Side-chain changes in a minibinder against a Moritella HPt domain-containing protein

The starting design was a 63-residue minibinder with two helices, modelled against a largely helical surface of an HPt domain-containing protein from Moritella. All structures and binding outcomes here were predicted, and none was tested by experiment.

Target sequence: MNIDISDSLRHFFGRYSEERRLPLYRALVEELVNIHQQTALVDNDEKLNALKHQLKGICRYLSLALDEQINMMATLGQLHCLTDNIYGQVAAIEDEL

Starting binder sequence: NSGKTFEEAMEEAEEALEKVLEEAIKKAEEAGENVEEKKQELAVLYFKPLFLIARVLYSIFGN

Structure prediction before any mutation:
């Protein structure tokens, strides 16, 4: 999956004062870790749909245009990989905050 | 007037949480606590609900 959300993340956090960026970032990371852990569970259509919905809400708040990519995920394993990629890019911007 | 967008609702939620956070920080200062460490802990605690709120609002405004 070749998504690049770094510029969108910089734009999102750029809306906030220096004092607010790091606490907001930490809260985001905790939520992404929670989703990532839940996607490691046995596939179940209701759980998959719930986690996709949760991730779409987060992405929309961050102004990330990922609805179609998330909608395409048919298994928790696929969503796990997508969430891992998003988390990795979020982690990569920490030193810029 | 159908009005509010997801983004507007999130901005209102942010403003409300900022206000409550500032009030909590002020109370901690009045109590003589170590304000710098407390500020960061409180900010994380008060901003975590934003992601729950985003999930709920996406339910309302999302496709």
């Amino acid at each position: 999956m070749n998504i690049d959300i770094s510029d969108s993340l910089r734009h999102f956090f750029g809306r906030y004062s220096e004092e607010r960026r790091l606490p907001l970032y930490r809260a985001l990371v905790e939520e992404l870790v929670n989703i990532h852990q839940q996607t490691a569970l046995v596939d179940n259509d209701e759980k998959l749909n719930a986690l996709k919905h949760q991730l779409k809400g987060i992405c929309r708040y961050l102004s990330l245009a990922l609805d179609e990519q998330i909608n395409m995920m048919a298994t928790l394993g696929q969503l796990h990989c997508l969430t891992d990629n998003i988390y990795g890019q979020v982690a990569a911007i920490e030193d810029e905050l | 007037n159908s009005g509010k967008t997801f983004e507007e609702a999130m901005e209102e939620a942010e403003e409300a949480l900022e206000k409550v956070l500032e009030e909590a920080i002020k109370k901690a200062e009045e109590a003589g606590e170590n304000v710098e460490e407390k500020k960061q802990e409180l900010a994380v605690l008060y901003f975590k609900p934003l992601f729950l709120i985003a999930r709920v609002l996406y339910s309302i405004f999302g496709n």

The binder's second helix supplied most of the interface. Its Phe47 lay against target Arg20, Pro23 and Leu24, and its Phe51 sat among target Leu24, Ala27, Leu28, Glu31, Ile58 and Tyr61. Its Tyr58 rested on target His53, Lys56, Gly57 and Arg60 and hydrogen-bonded to target Asp67. From the first helix, Phe6, Met10 and Glu14 gathered around target Tyr61, while Glu7 and Glu18 formed salt bridges with target Arg60 and Arg20, respectively. Each round applied its changes together to the best design so far, initially this one.

In round 1, relative to the starting design, Leu21→Val, Leu50→Arg and Tyr58→Phe greatly weakened the predicted association. Binder Phe58 kept the ring's packing but lacked the hydroxyl that had bonded to target Asp67. Binder Arg50 still met target Tyr61, though with a charged side chain, and Val21 lost a glancing contact with target Arg20. The missing bond and the new charge were both plausible costs. The changes were discarded.

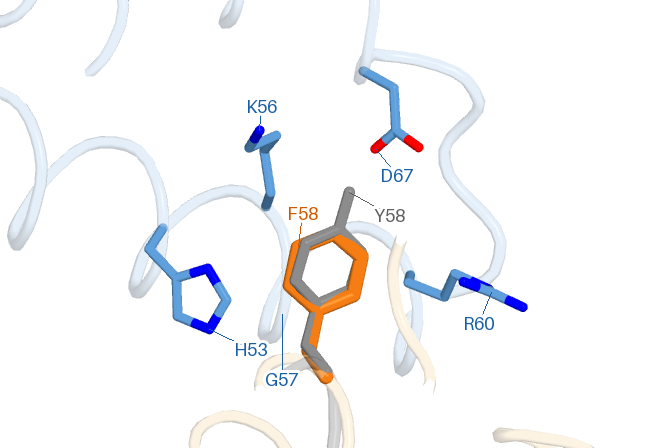
Tyr58→Phe beside target His53, Arg60 and Asp67, with the old side chain in gray, the new one in orange and target residues in blue. The close-ups each come from a single predicted structure, whose polar contacts are dashed; the text counts only contacts that most of the models share.

When Phe47→Tyr, Ala54→Phe and Ser59→Thr were introduced in round 2, the modelled complex was far weaker. The binder could not be placed reliably, so its new contacts were unknown. Binder Ala54 had sat directly against target Tyr61, where a ring may have been too bulky, and a hydroxyl at position 47 may have suited target Pro23 and Leu24 poorly.

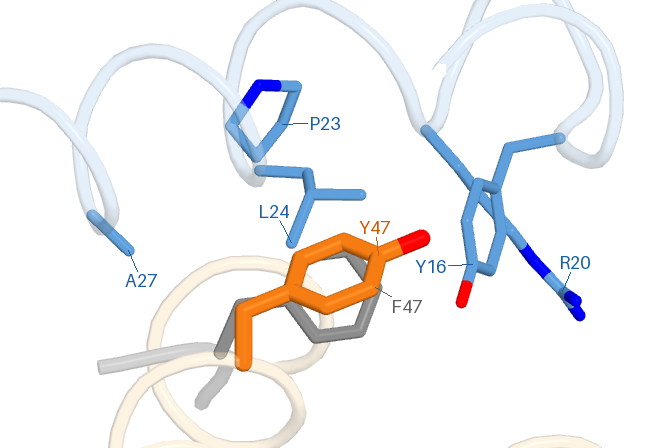
Phe47→Tyr with target Tyr16, Arg20, Pro23 and Leu24.

In round 3, relative to the best design so far, a binder with Phe6→Ile, Lys39→Glu and Arg55→Lys was predicted to bind worse. Binder Ile6 lost the ring's contacts with target Arg60 and Tyr61. Binder Glu39 paired with target Arg20 but approached the like-charged Glu19, while binder Lys55 exchanged a backbone hydrogen bond with target His53 for a salt bridge to Glu31. The new ion pairs apparently did not offset the losses.

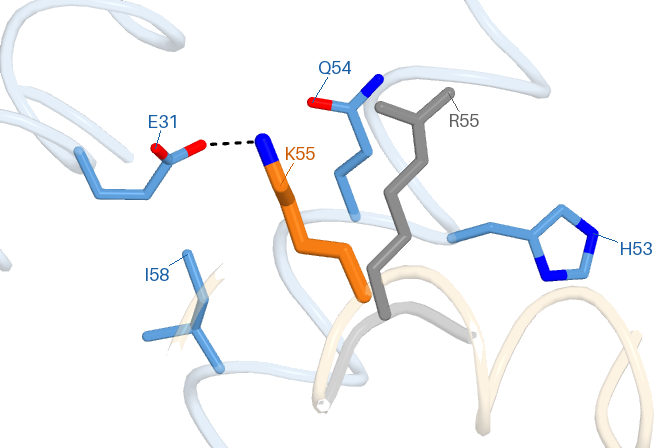
Arg55→Lys with target Glu31, His53, Gln54 and Ile58.

Round 4 put Ala54→Tyr, Tyr58→Ile and Ser59→Phe on the binder, and computed binding was sharply down against the starting design, which remained the best. No dependable arrangement of the complex emerged. The original residues had touched target Tyr61 and hydrogen-bonded to target Asp67 and His53, so crowding and lost polar contacts were both possible causes.

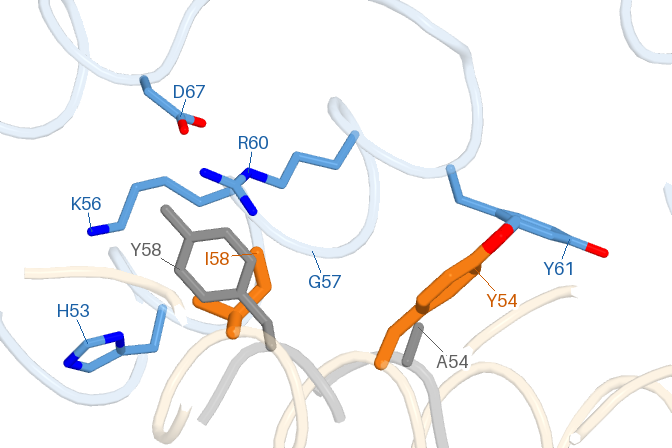
Tyr58→Ile and Ala54→Tyr with target His53, Arg60, Tyr61 and Asp67.

For Ala24→Met, Ala43→Leu and Gly62→Asn in round 5, binding was expected to rise. Binder Ala43 had touched only target Pro23, whereas the longer leucine also reached Arg20. Binder Met24 made no lasting target contact, and Asn62, like the glycine, only grazed target Arg60. Elsewhere, binder Phe47 gained target Tyr16 and binder Lys39 paired with target Glu19, although binder Glu36 drew near that same acid and some peripheral packing disappeared. Broader nonpolar coverage was a plausible explanation, but no change was isolated. All three were carried forward.

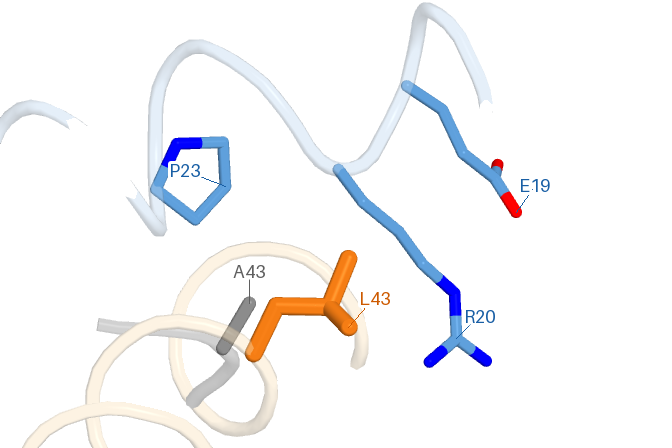
Ala43→Leu with target Glu19, Arg20 and Pro23.

Carrying Leu50→Met, Phe51→Val and Ser59→Pro in round 6, the binder was predicted to bind far worse than the round 5 design. Binder Met50 stayed on target Tyr61, but Val51 touched only target Gly57 and Ile58, leaving the patch around Ala27 and Leu28. Binder Phe6 and Glu14 also lost interactions with target Tyr61. Proline, which lacks a backbone amide hydrogen, may have disturbed the end of the helix.

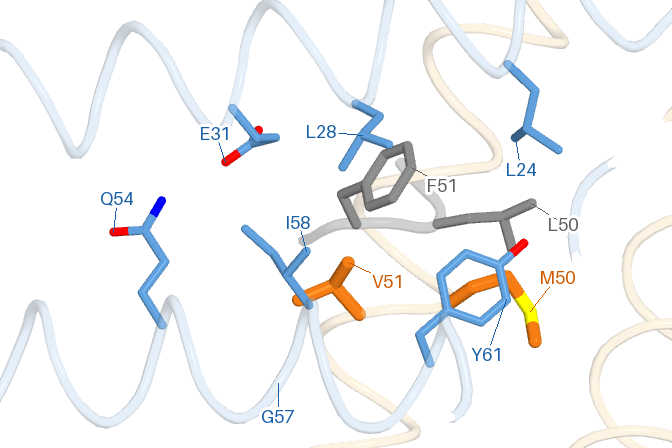
Phe51→Val and Leu50→Met with target Leu28, Gly57, Ile58 and Tyr61.

In round 7, relative to the best design so far, Ala9→Val, Tyr58→Ile and Asn62→Val greatly weakened the computed association. Binder Ile58 touched the same surface as tyrosine but could not hydrogen-bond to target Asp67, and neither valine held a target contact. Binder Ala54 shifted from target Tyr61 to Gly57, and binder Arg55 lost the salt bridge to target Glu31 it made in the round 5 design, suggesting a less favorable seating of the helix.

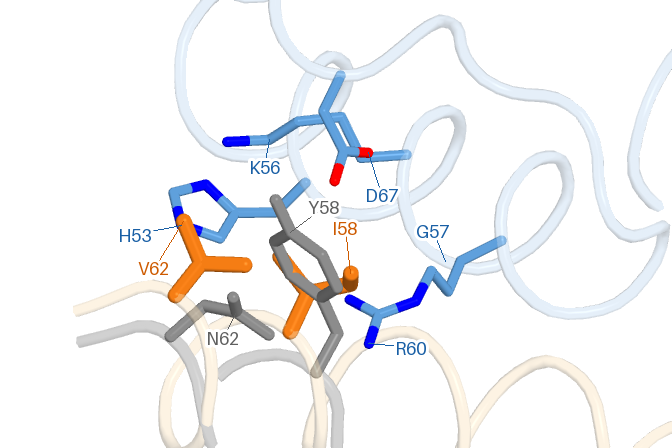
Tyr58→Ile and Asn62→Val with target His53, Arg60 and Asp67.

When Leu43→Ala, Tyr58→Ile and Asn62→Val were introduced in round 8, the predicted complex was much weaker. The bond to target Asp67 was again absent, binder Ala43 no longer reached target Arg20, and binder Phe47 lost target Tyr16. Contacts thus thinned at both ends of the interface, which may explain the size of the drop.

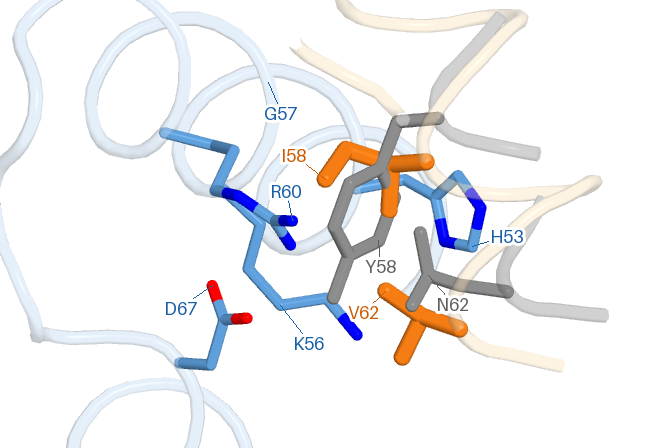
Tyr58→Ile and Asn62→Val with target Lys56, Gly57, Arg60 and Asp67.

In round 9, relative to the best design so far, a binder with Ser2→Pro, Leu43→Ala and Asn62→Val was expected to bind worse. Binder Pro2 stayed off the target, while positions 43 and 47 again lost target Arg20 and Tyr16, respectively. This variant shared two changes with round 8 but kept Tyr58, and its smaller decline supported a role for that tyrosine.

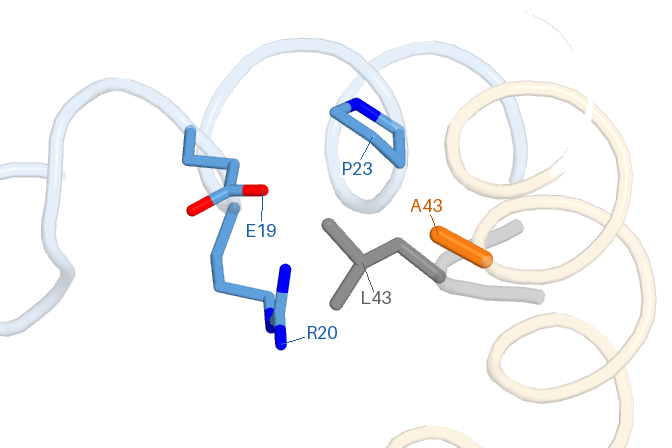
Leu43→Ala with target Glu19, Arg20 and Pro23.

Round 10 put Glu14→Asp, Leu50→Phe and Phe51→Tyr on the binder, and predicted binding was far below that of the best design so far. All three original residues had touched target Tyr61, with binder Glu14 hydrogen-bonding to it and to target Tyr16. A shorter acid and bulkier neighbors may have spoiled this cluster, but the variant's placement was too uncertain to tell.

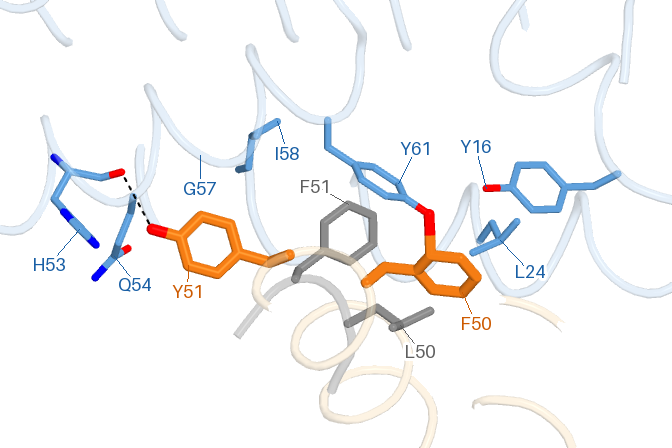
Phe51→Tyr and Leu50→Phe with target Tyr16, Leu24, Ile58 and Tyr61.

For Phe51→Val, Ala54→Tyr and Tyr58→Ile in round 11, binding was expected to fall steeply. The variant had no trustworthy bound position. The changes removed the hydroxyl that bonded to target Asp67 and placed a ring where alanine had met target Tyr61. Rounds 2 and 4 had behaved similarly with an aromatic residue at binder position 54, hinting at limited room there.

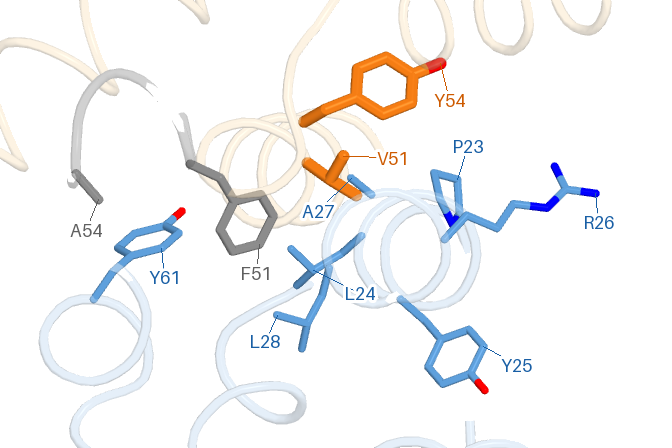
Phe51→Val and Ala54→Tyr, overlaid on the earlier design's pose, with target Leu24, Ala27, Leu28 and Tyr61.

Carrying Glu7→Trp, Lys48→Gln and Phe51→Thr in round 12, the binder was computed to bind far worse than the best design so far. Its contacts could not be assigned with confidence. The changes took away the charges paired with target Arg60 and Glu30 and set a small polar residue opposite a mostly nonpolar patch, any of which could have mattered.

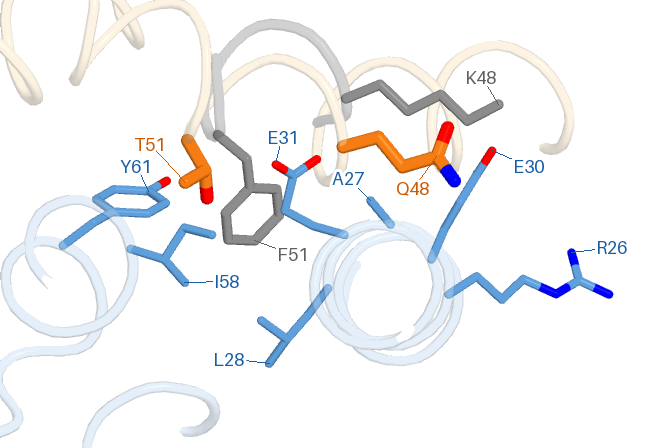
Phe51→Thr and Lys48→Gln, overlaid on the earlier design's pose, with target Ala27, Leu28, Glu30 and Glu31.

In round 13, relative to the best design so far, Phe6→Leu, Glu7→Trp and Arg55→Met greatly weakened the modelled association. Binder Leu6 kept target Arg60 but lost Tyr61. Binder Trp7 lay against target Arg15 instead of pairing with Arg60, and binder Met55 touched target Glu31, Gln54 and Ile58 without a salt bridge. Nonpolar contact seemed a poor substitute for complementary charge.

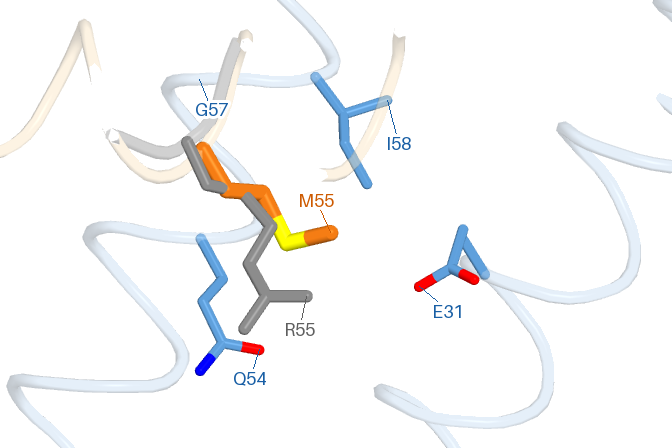
Arg55→Met with target Glu31, Gln54 and Ile58.

When Met10→Tyr, Gln40→Lys and Ala54→Ile were introduced in round 14, the predicted complex was weaker. Binder Tyr10 added a hydrogen bond to target Arg15 and Ile54 added contact with target Gly57, both retaining Tyr61, while binder Lys40 stayed clear. However, binder Phe6, Val44 and Arg55 lost target Tyr61, Pro23 and Ile58, respectively. The larger side chains may have gained their contacts by displacing others.

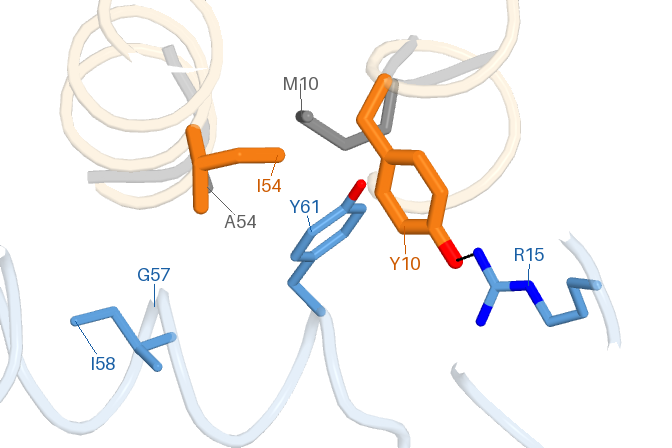
Ala54→Ile and Met10→Tyr with target Arg15, Gly57 and Tyr61.

In round 15, relative to the best design so far, a binder with Gln40→Glu, Lys48→Ile and Phe51→Leu was predicted to bind much worse. Binder Glu40 gained a salt bridge to target Arg26, but Ile48 gave up the one to target Glu30, and Leu51 retained only target Ala27 and Tyr61. The new pair apparently could not cover both losses.

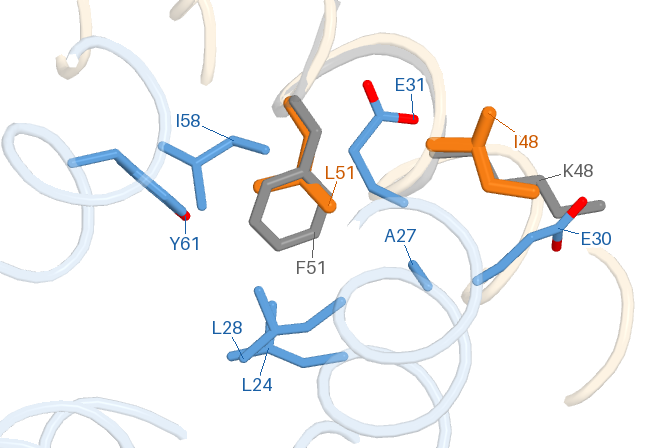
Phe51→Leu and Lys48→Ile with target Ala27, Leu28, Glu30 and Tyr61.

Round 16 put Glu7→Gln, Gln40→Lys and Phe47→Trp on the binder, and computed binding was sharply down against the best design so far, still that of round 5. Binder Trp47 touched the same target residues as phenylalanine, so its contacts did not explain the result. Binder Gln7 lost the salt bridge to target Arg60, and Arg55 lost its bridge to target Glu31, which may have contributed.

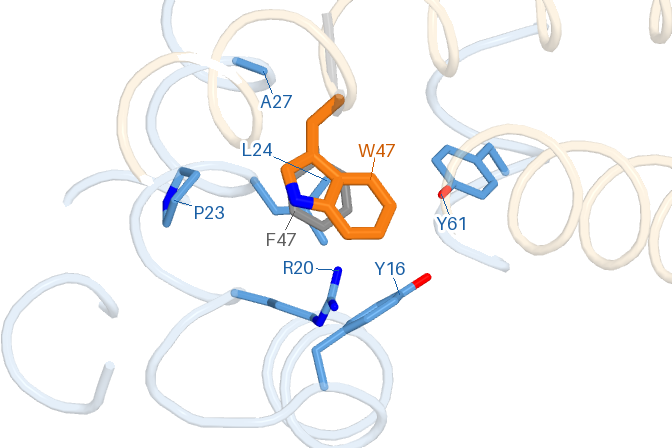
Phe47→Trp with target Tyr16, Arg20, Pro23 and Leu24.

For Ala28→Val, Phe51→Val and Val56→Tyr in round 17, binding was expected to rise. Binder Val51 covered less than phenylalanine but, unlike in round 6, stayed on target Ala27, Leu28 and Glu31. Binder Tyr56 made a new contact with target Gln54, while Val28 remained off the interface. Binder Phe6 gained target Gly57, and Lys39 and Leu43 settled against target Glu19, although binder Glu14 lost its bond to target Tyr61. The smaller residue may have let the helix reseat, but its poor showing in rounds 6 and 11 suggested that the accompanying changes mattered. All three were kept.

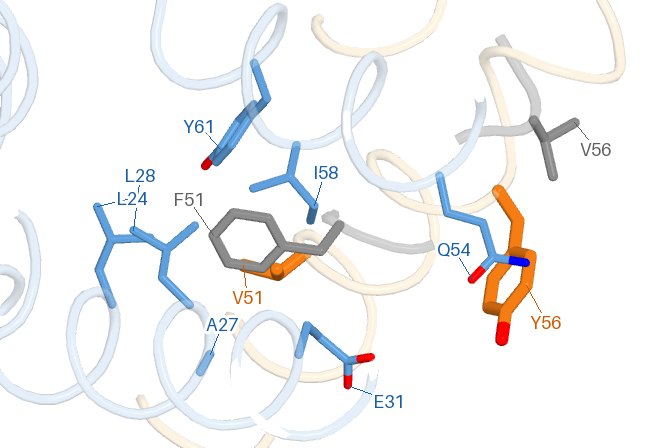
Phe51→Val and Val56→Tyr with target Ala27, Leu28, Glu31 and Gln54.

The round 17 design was the best overall, with a confidently modelled interface and far better predicted binding than the start. It combined Ala24→Met, Ala43→Leu and Gly62→Asn with Ala28→Val, Phe51→Val and Val56→Tyr.

Final binder sequence: NSGKTFEEAMEEAEEALEKVLEEMIKKVEEAGENVEEKKQELLVLYFKPLVLIARYLYSIFNN

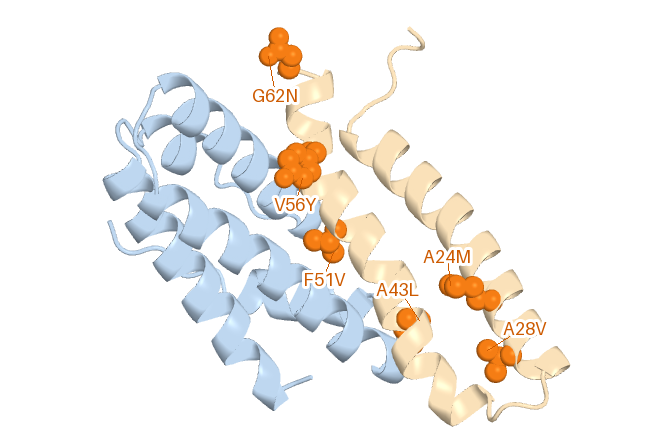
The final complex, with the target in pale blue, the binder in pale orange and side chains that differ from the start as orange spheres.

Because changes always came in groups, preferences at single positions remained inferences. The predictions favored a nonpolar stripe along the binder's second helix: Leu43 and Phe47 over target Arg20 and Pro23, Leu50 and a small Ala54 against target Tyr61, and a residue at 51 that stayed on target Ala27 and Leu28. Phenylalanine served there, as did valine when accompanied by binder Val28 and Tyr56, the latter lying on target Gln54. They also favored binder Tyr58, whose hydroxyl reached target Asp67, and support from the first helix, with Phe6 on target Gly57 and Arg60, Met10 on target Tyr61 and Glu14 bonded to target Tyr16.

Around that stripe, the predictions favored complementary charges: binder Glu7 and Glu18 opposite target Arg60 and Arg20, and binder Lys39, Lys48 and Arg55 opposite target Glu19, Glu30 and Glu31, respectively. In the final design, Arg55 also hydrogen-bonded to target Asn34 and Gln54. The predictions disfavored combinations that enlarged binder position 54, replaced Phe6, Phe47, Leu50 or Tyr58, shortened Leu43, or removed the charge at position 7, 48 or 55.